The target is NAD(+)--protein-arginine ADP-ribosyltransferase from an unclassified Curtobacterium.

Target sequence: MVDTSERVQVLLHALSKLPATAGIVFHGGALPGHFRLVGEFSLRGLTATSSDPDVASEGDTVDGLVAFRSRTGRSIAPFSAHPDEREVVFLPGSRFRLVGDVQVERRGVLVTVLDEVIDGAATDDPDALLQACADAIADHEPTHRAPTTPGKFTAELF

Starting minibinder: MIKELLEKVKKWEEKHPDEYWDKVDSGEISDEEYKKYAGISGKTAKENFKFLKKIVEYLYENQ

Computed backbone of the complex, before any changes:
């Protein structure tokens, strides 16, 4: 009989074989205070994000967004029962550095911006990354879509 | 190595009929460790298995 721990190990192994996806992806809510205090951290669990900020905010049911500049996120939309969620997952151990916050006035949302750290390095141009995240949200056409798995994109980061 | 993943998924499929998933969905059988990683309710455990199967089959066919 296969236990739950083995299933998780198989899932993580399979995800690690998928190609990486670059780009900006979102998770709803705020960066937890303990991550903000240290400024650079590793995620301890699987983290669901979406390239669609309306999906990530679960139809604006939470205040704020966390934007991740992905280097190693894995797009799982082709395998998802809900491919229109445009889900990107980060594996446990993915490292991020707090870049800053940007207020997107057109959307009335505060975005906390993280950059993925690979081999100790992140962006050389933090202002450009902040602006890119702001532009992605400001230029996004509203979808008003809620995901079918509530809480997936808004669960507290850990 | 991918072949081993596919064999594990097929064994799980054989051992986890719809009745098993119905019990997971009702909370009769716990899937707590999977919930931690996926951040979702027991109702989505069946969808997560189908999702895992699709990924492993894709990897096997494209290695």
């Amino acid at each position: 009989m296969v236990d739950t721990s083995e299933r998780v190990q198989v899932l993580l192994h399979a995800l690690s074989k998928l190609p990486a996806t670059a780009g900006i992806v979102f998770h709803g809510g705020a960066l937890p205070g303990h991550f903000r205090l240290v400024g650079e951290f590793s995620l301890r669990g699987l983290t669901a994000t979406s390239s669609d900020p309306d999906v990530a905010s679960e139809g604006d049911t939470v205040d704020g967004l966390v934007a991740f500049r992905s280097r190693t996120g894995r797009s799982i939309a082709p395998f998802s029962a809900h491919p229109d969620e445009r889900e990107v997952v980060f594996l446990p151990g993915s490292r991020f550095r707090l870049v800053g916050d940007v207020q997107v006035e057109r959307r009335g949302v505060l975005v906390t911006v993280l950059d993925e750290v690979i081999d100790g390095a992140a962006t050389d141009d933090p202002d450009a990354l902040l602006q890119a995240c702001a532009d992605a949200i400001a230029d996004h056409e509203p979808t008003h879509r809620a995901p079918t798995t509530p809480g997936k994109f808004t669960a507290e980061l850990f | 190595m991918i072949k081993e993943l596919l064999e594990k998924v097929k064994k799980w499929e054989e051992k986890h009929p719809d009745e098993y998933w119905d019990k997971v969905d009702s909370g009769e059988i716990s899937d707590e460790e999977y919930k931690k990683y996926a951040g979702i309710s027991g109702k989505t455990a069946k969808e997560n298995f189908k999702f895992l199967k699709k990924i492993v089959e894709y990897l096997y066919e494209n290695q």

All structures and binding outcomes here are computed rather than measured.

Q: Is binding lost with L5->F/L59->M in the starting binder?

A: Yes, predicted binding declines sharply. Binder L5 originally rests on target V10 and H13, and binder L59 on target A14 and K17. Both swaps stay hydrophobic, but the candidate cannot be placed reliably, leaving the cause unclear.

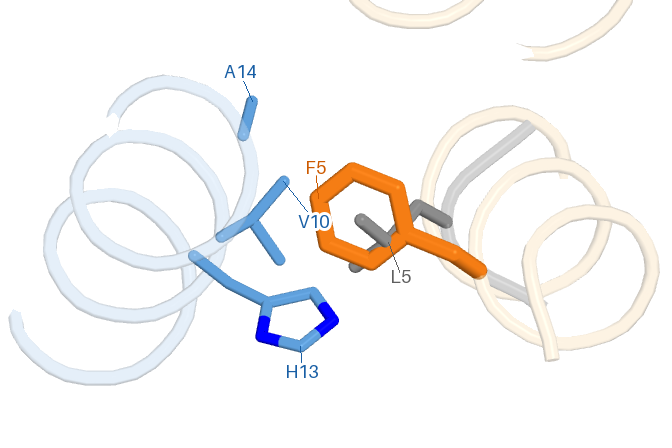
L5->F, with the old side chain gray, the new one orange, and target V10, H13 and A14 blue. Throughout, dashed lines are the polar contacts of just the one model drawn; the description keeps to bonds found in a majority of the models.

Q: Does binding get worse or better with L5->E/P17->S?

A: Much better, the prediction says. Binder E5 keeps leucine's contacts with target V10 and H13 and adds a hydrogen bond to that histidine, which leucine's side chain cannot make. Binder position 17 has no lasting contact either way. The binder shifts, letting its E33 hydrogen-bond to the backbone of target E6 and R7. Either swap may contribute, and this candidate becomes the parent sequence, the base for further swaps.

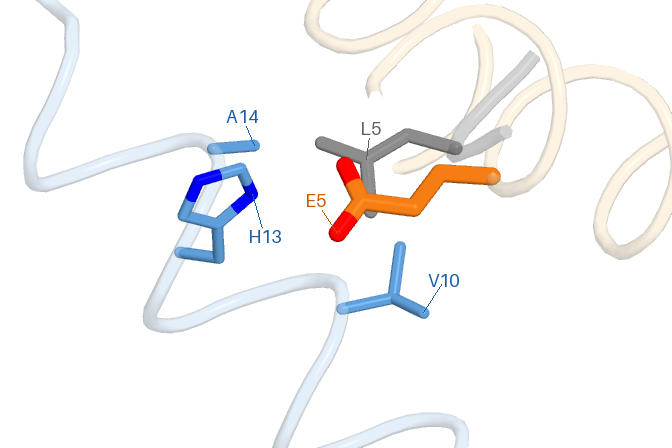
L5->E beside target V10, H13 and A14.

Q: Is S26->K/K43->H predicted to improve on the parent sequence?

A: No, it is a large step backward. Binder position 26 still lacks steady contact, while position 43 goes from grazing target H82, T148 and T149 to lying against target K152. The binder moves, and its E33 loses hydrogen bonds to the target backbone, a plausible cost.

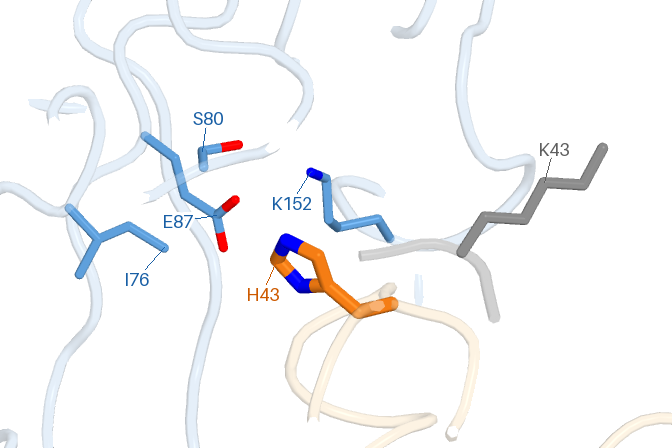
K43->H near target S80, E87 and K152, with the old binder overlaid on the new pose.

Q: Does E47->Q/L52->Y/V56->S raise, lower or preserve binding?

A: It lowers predicted binding greatly. In the parent sequence, E47 hydrogen-bonds to target H82, L52 covers target V10 and L11, and V56 makes only glancing contact. Tyrosine may crowd leucine's place, but there is no dependable pose to check.

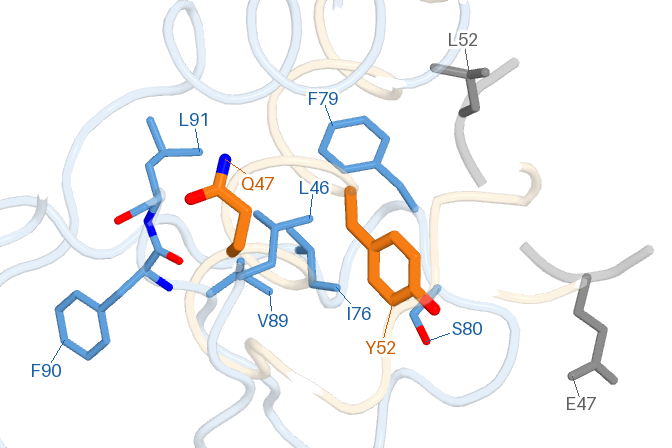
L52->Y/E47->Q overlaid on the earlier pose, with target I76, F79 and S80.

Q: How does H16->Y/S26->K/K43->H compare with the parent sequence?

A: It is predicted to outperform it. Binder Y16 leans on target R7, where histidine had no steady contact. Binder H43 now hydrogen-bonds to target H82 and E85, while binder K26 has no regular partner. The latter two swaps fared badly on their own, so H16->Y makes the difference in this combination, perhaps because an aromatic ring suits arginine's flat charged group. All three join the parent sequence.

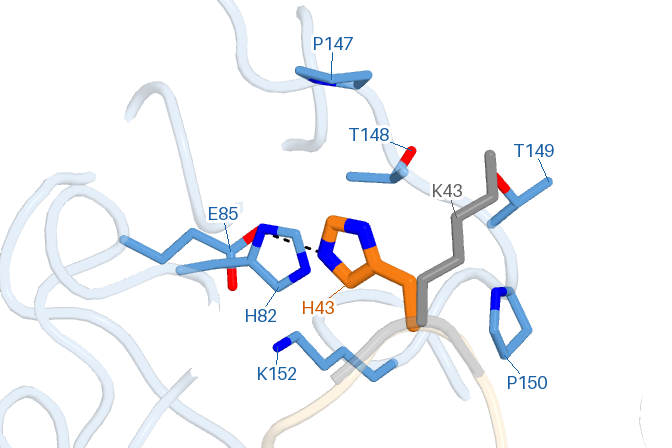
K43->H among target H82, E85 and T149.

Q: Is binding lost with W12->D/Y16->W?

A: Yes, modelled binding falls steeply. Binder W12 spans target E6, R7 and V10, and binder Y16 meets the same arginine. No trustworthy pose emerges, though aspartate would remove a broad ring and could repel target E6.

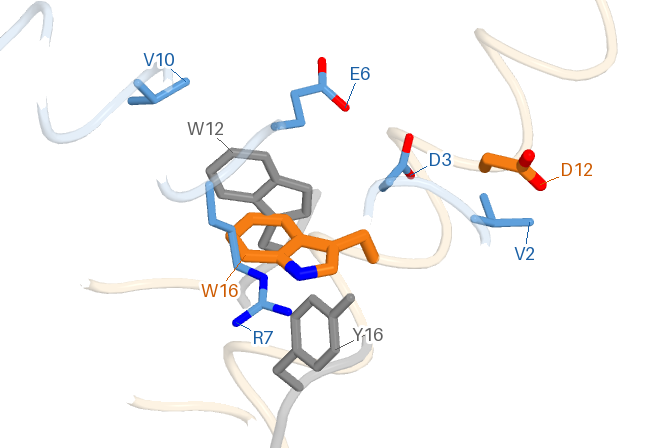
W12->D/Y16->W overlaid on the earlier pose, with target E6, R7 and V10.

Q: Does binding get worse or better with K8->Y/H43->E/I55->M?

A: Much worse, by prediction. The swaps remove binder K8's salt bridge to target E6, put an acid where binder H43 meets target E85, and alter binder I55, which nestles among target A14, L15, L18 and F79. The candidate's placement is too uncertain to say which matters.

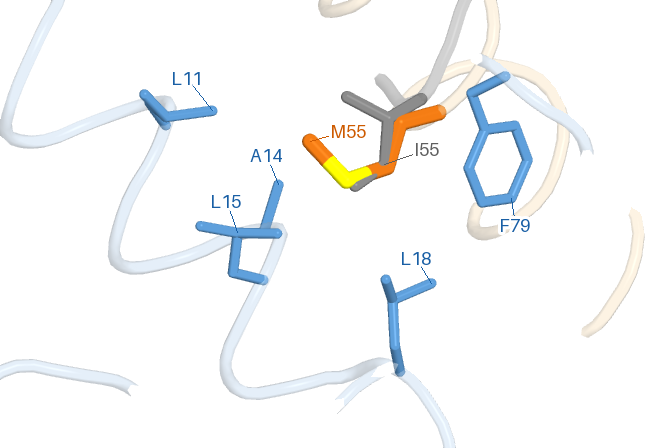
I55->M with target A14, L15, L18 and F79.

Q: Is E33->G/S41->L/F51->L predicted to be an improvement?

A: No, a major setback. Binder E33 hydrogen-bonds to the backbone of target E6, R7 and V8 and forms a salt bridge with that arginine; glycine merely brushes the valine. Binder position 41 trades backbone hydrogen bonds with target E87 and K152 for nonpolar contacts, and position 51 loses target L11. Each loss could contribute.

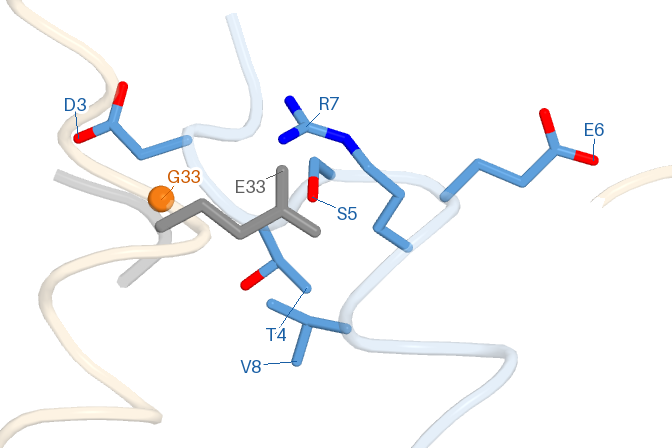
E33->G beside target E6, R7 and V8.

Q: Does K26->S/F51->L raise, lower or preserve binding?

A: It lowers expected binding substantially. Binder position 26 has no steady contact either way. Binder L51 keeps target I76 and F79 but misses target L11, which phenylalanine reached. The binder shifts and its E33 loses backbone bonds, suggesting that the larger ring helps seat it, although that swap is not tested alone.

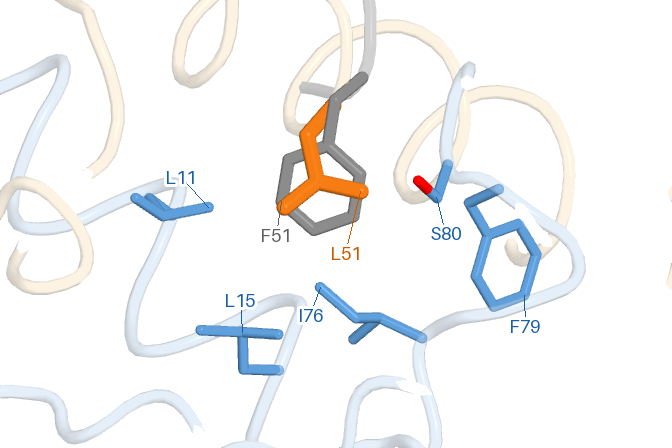
F51->L with target L11, I76 and F79.

Q: How does E33->D/V56->F compare with the parent sequence?

A: It is predicted to underperform badly. Binder D33 retains the salt bridge to target R7 but not the backbone hydrogen bonds, probably because aspartate is shorter. Binder F56 touches target V10 and A14 more fully than valine did, without rescuing the pair.

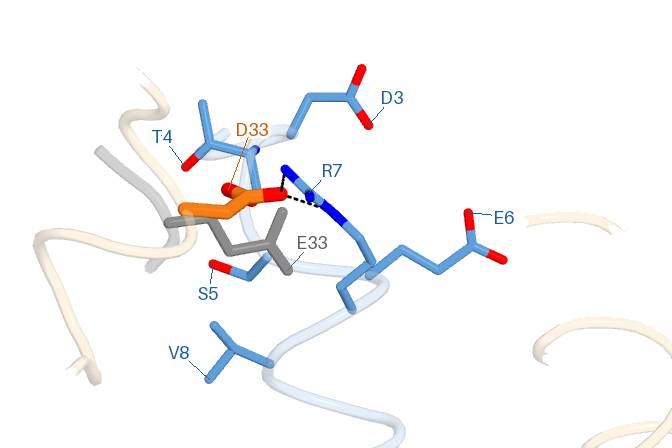
E33->D beside target T4, R7 and V8.

Q: Is binding lost with M1->Q/K36->P?

A: Yes, computed binding drops heavily. Binder position 1 goes from skimming target H13 to hydrogen-bonding with it, and binder P36 still touches target V8. However, binder E33 loses its hold on that valine. Proline lacks a backbone NH and may distort the helix carrying positions 33 and 36.

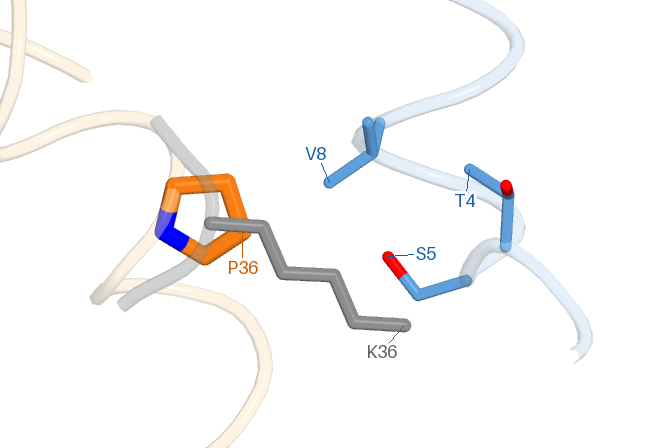
K36->P near target T4, S5 and V8.

Q: Does binding get worse or better with E33->L/E47->L?

A: Far worse, as modelled. Leucine cannot reproduce either glutamate's side-chain hydrogen bonds. The binder repositions, with its L33 hardly reaching target T4 and its position 47 leaving target H82 for target R7 and L11. Those polar contacts may help set its orientation.

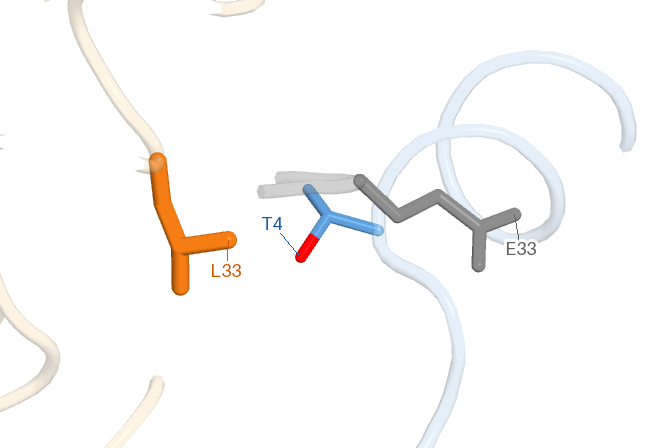
E33->L near target T4, with the old binder overlaid on the new pose.

Q: Is I2->N/E5->Y/I55->F predicted to improve on the parent sequence?

A: No, it falls far behind. Binder I2 only grazes target H13, whereas binder E5 hydrogen-bonds to it. Phenylalanine could also overfill the nonpolar site of binder I55, but without a reliable pose this is conjecture.

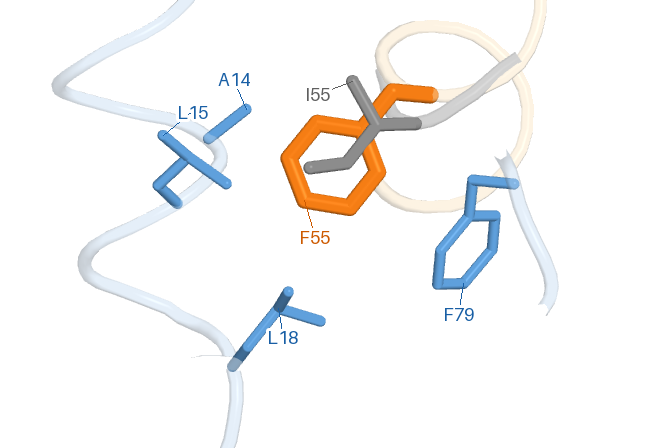
I55->F among target A14, L15, L18 and F79.

Q: Does L52->E/K54->Y raise, lower or preserve binding?

A: It lowers predicted binding severely. Binder Y54 keeps lysine's contact with target F79. Binder E52 loses target R7 and sets a charge against nonpolar target V10 and L11, which is probably costly. Binder E33 also loses its bonds to the target backbone.

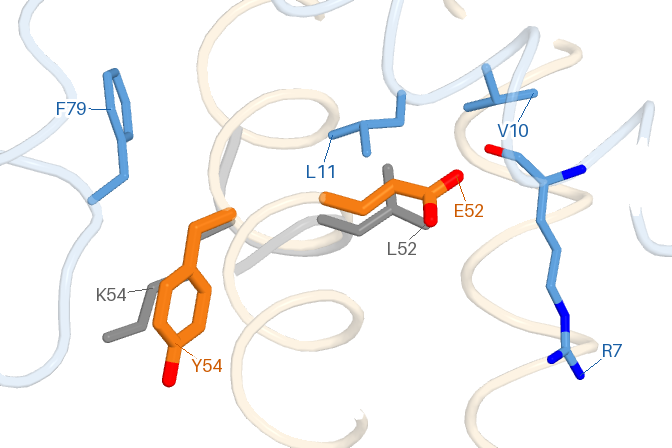
L52->E/K54->Y with target R7, V10, L11 and F79.

Q: How does E5->K/K36->E/S41->Y compare with the parent sequence?

A: It is expected to do far worse. Binder K5 loses target V10 and the hydrogen bond to target H13, while binder E36 lets go of target V8. In a shifted pose, binder Y41 meets target V8, G45, L46 and P92 instead of E87 and K152. Its bulk or the charge reversals could drive the move.

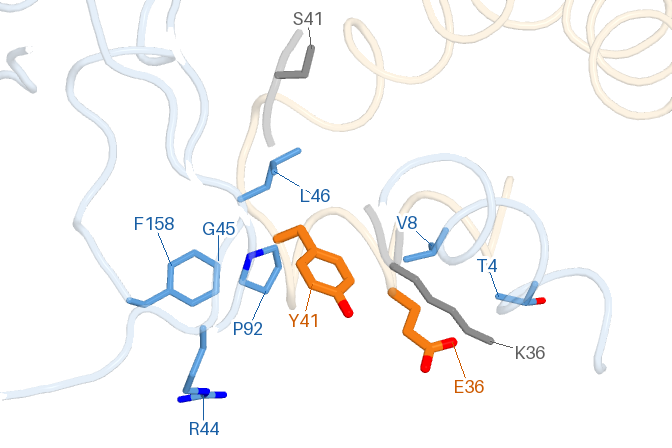
S41->Y/K36->E near target V8, L46 and P92, with the old binder overlaid on the new pose.

Q: Is binding lost with W12->H/H43->Y/F51->D?

A: Yes, predicted binding declines greatly. The binder's ring against target V10 shrinks, its partner for target H82 and E85 grows, and an acid replaces its ring against target L11, I76 and F79. That charge seems ill suited, though the new contacts cannot be established.

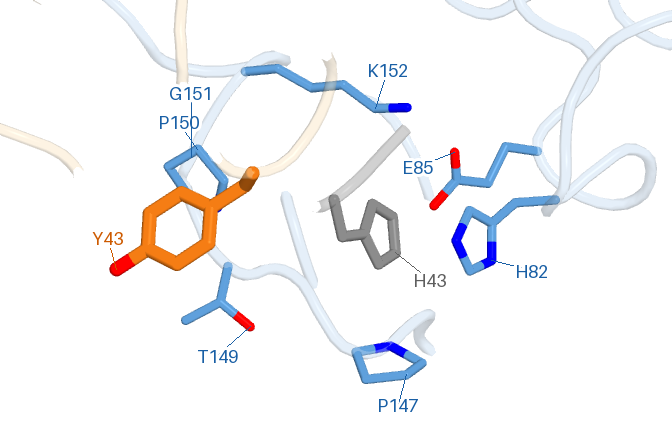
H43->Y overlaid on the earlier pose, with target H82, E85 and T149.

Q: Does binding get worse or better with K36->I/I40->L?

A: Much worse, in the prediction. Binder position 36 still touches target V8, and position 40 keeps target L46 and V89 but loses A48. Binder L52 and I55 lose target R7 and L15, respectively. Side-chain branching may matter, but these modest changes do not fully explain the drop.

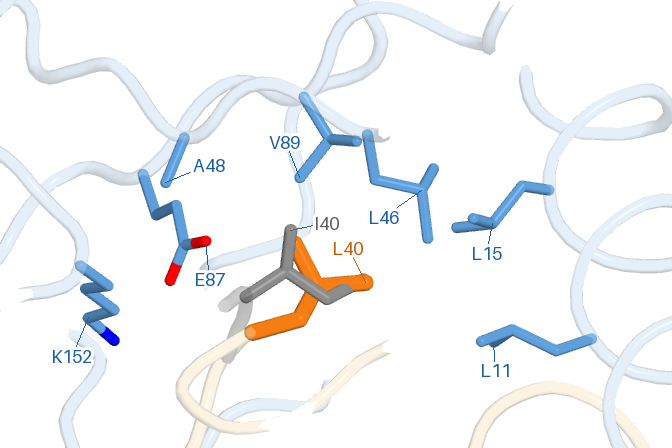
I40->L with target L46, A48 and V89.

Q: Is K8->A/E33->S/V56->I predicted to be an improvement?

A: No, a step backward. Binder positions 8 and 33 lose their salt bridges to target E6 and R7, while binder I56 settles against target V10. Binder S33 hydrogen-bonds to the backbone of target T4, perhaps partly replacing glutamate's backbone bonds.

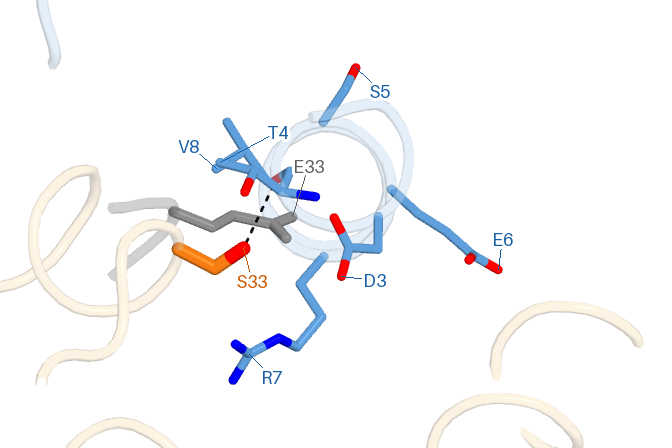
E33->S beside target T4, E6 and R7.

The best design overall carries L5->E/H16->Y/P17->S/S26->K/K43->H. It is predicted to bind far better than the start, with a confidently modelled interface.

Final sequence: MIKEELEKVKKWEEKYSDEYWDKVDKGEISDEEYKKYAGISGHTAKENFKFLKKIVEYLYENQ

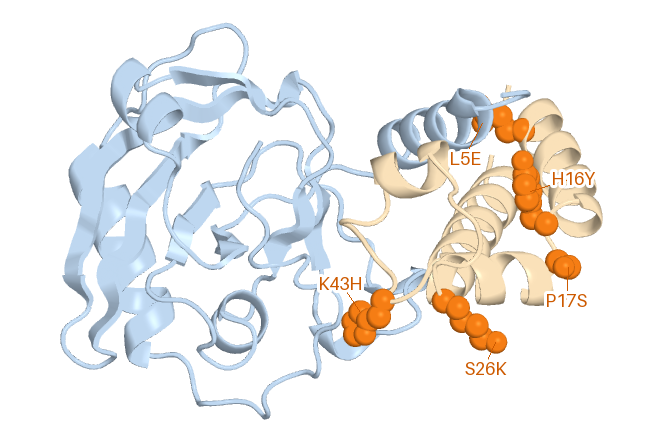
The final complex, with the target pale blue, the binder pale orange and side chains that differ from the start as orange spheres.

The predictions favor a binder that grips the target's first helix through both polar and nonpolar contacts. Binder E33 appears to have the length and charge to engage the backbone and target R7 together. Around it, they favor aromatic binder W12 and Y16 against that arginine, positive binder K8 opposite target E6, and binder E5 hydrogen-bonding to target H13.

They also favor hydrophobic binder F51, L52 and I55 across target V10, L11, A14 and F79, and binder I40 against target L46, A48 and V89. Polar binder S41, H43 and E47 serve target H82, E85, E87 and K152.

Because swaps come in groups, most individual preferences remain inferences. The predictions argue against replacing binder E33, putting charge at 51 or 52, shrinking the rings at 12 or 51, adding bulk at 41, or placing proline at 36.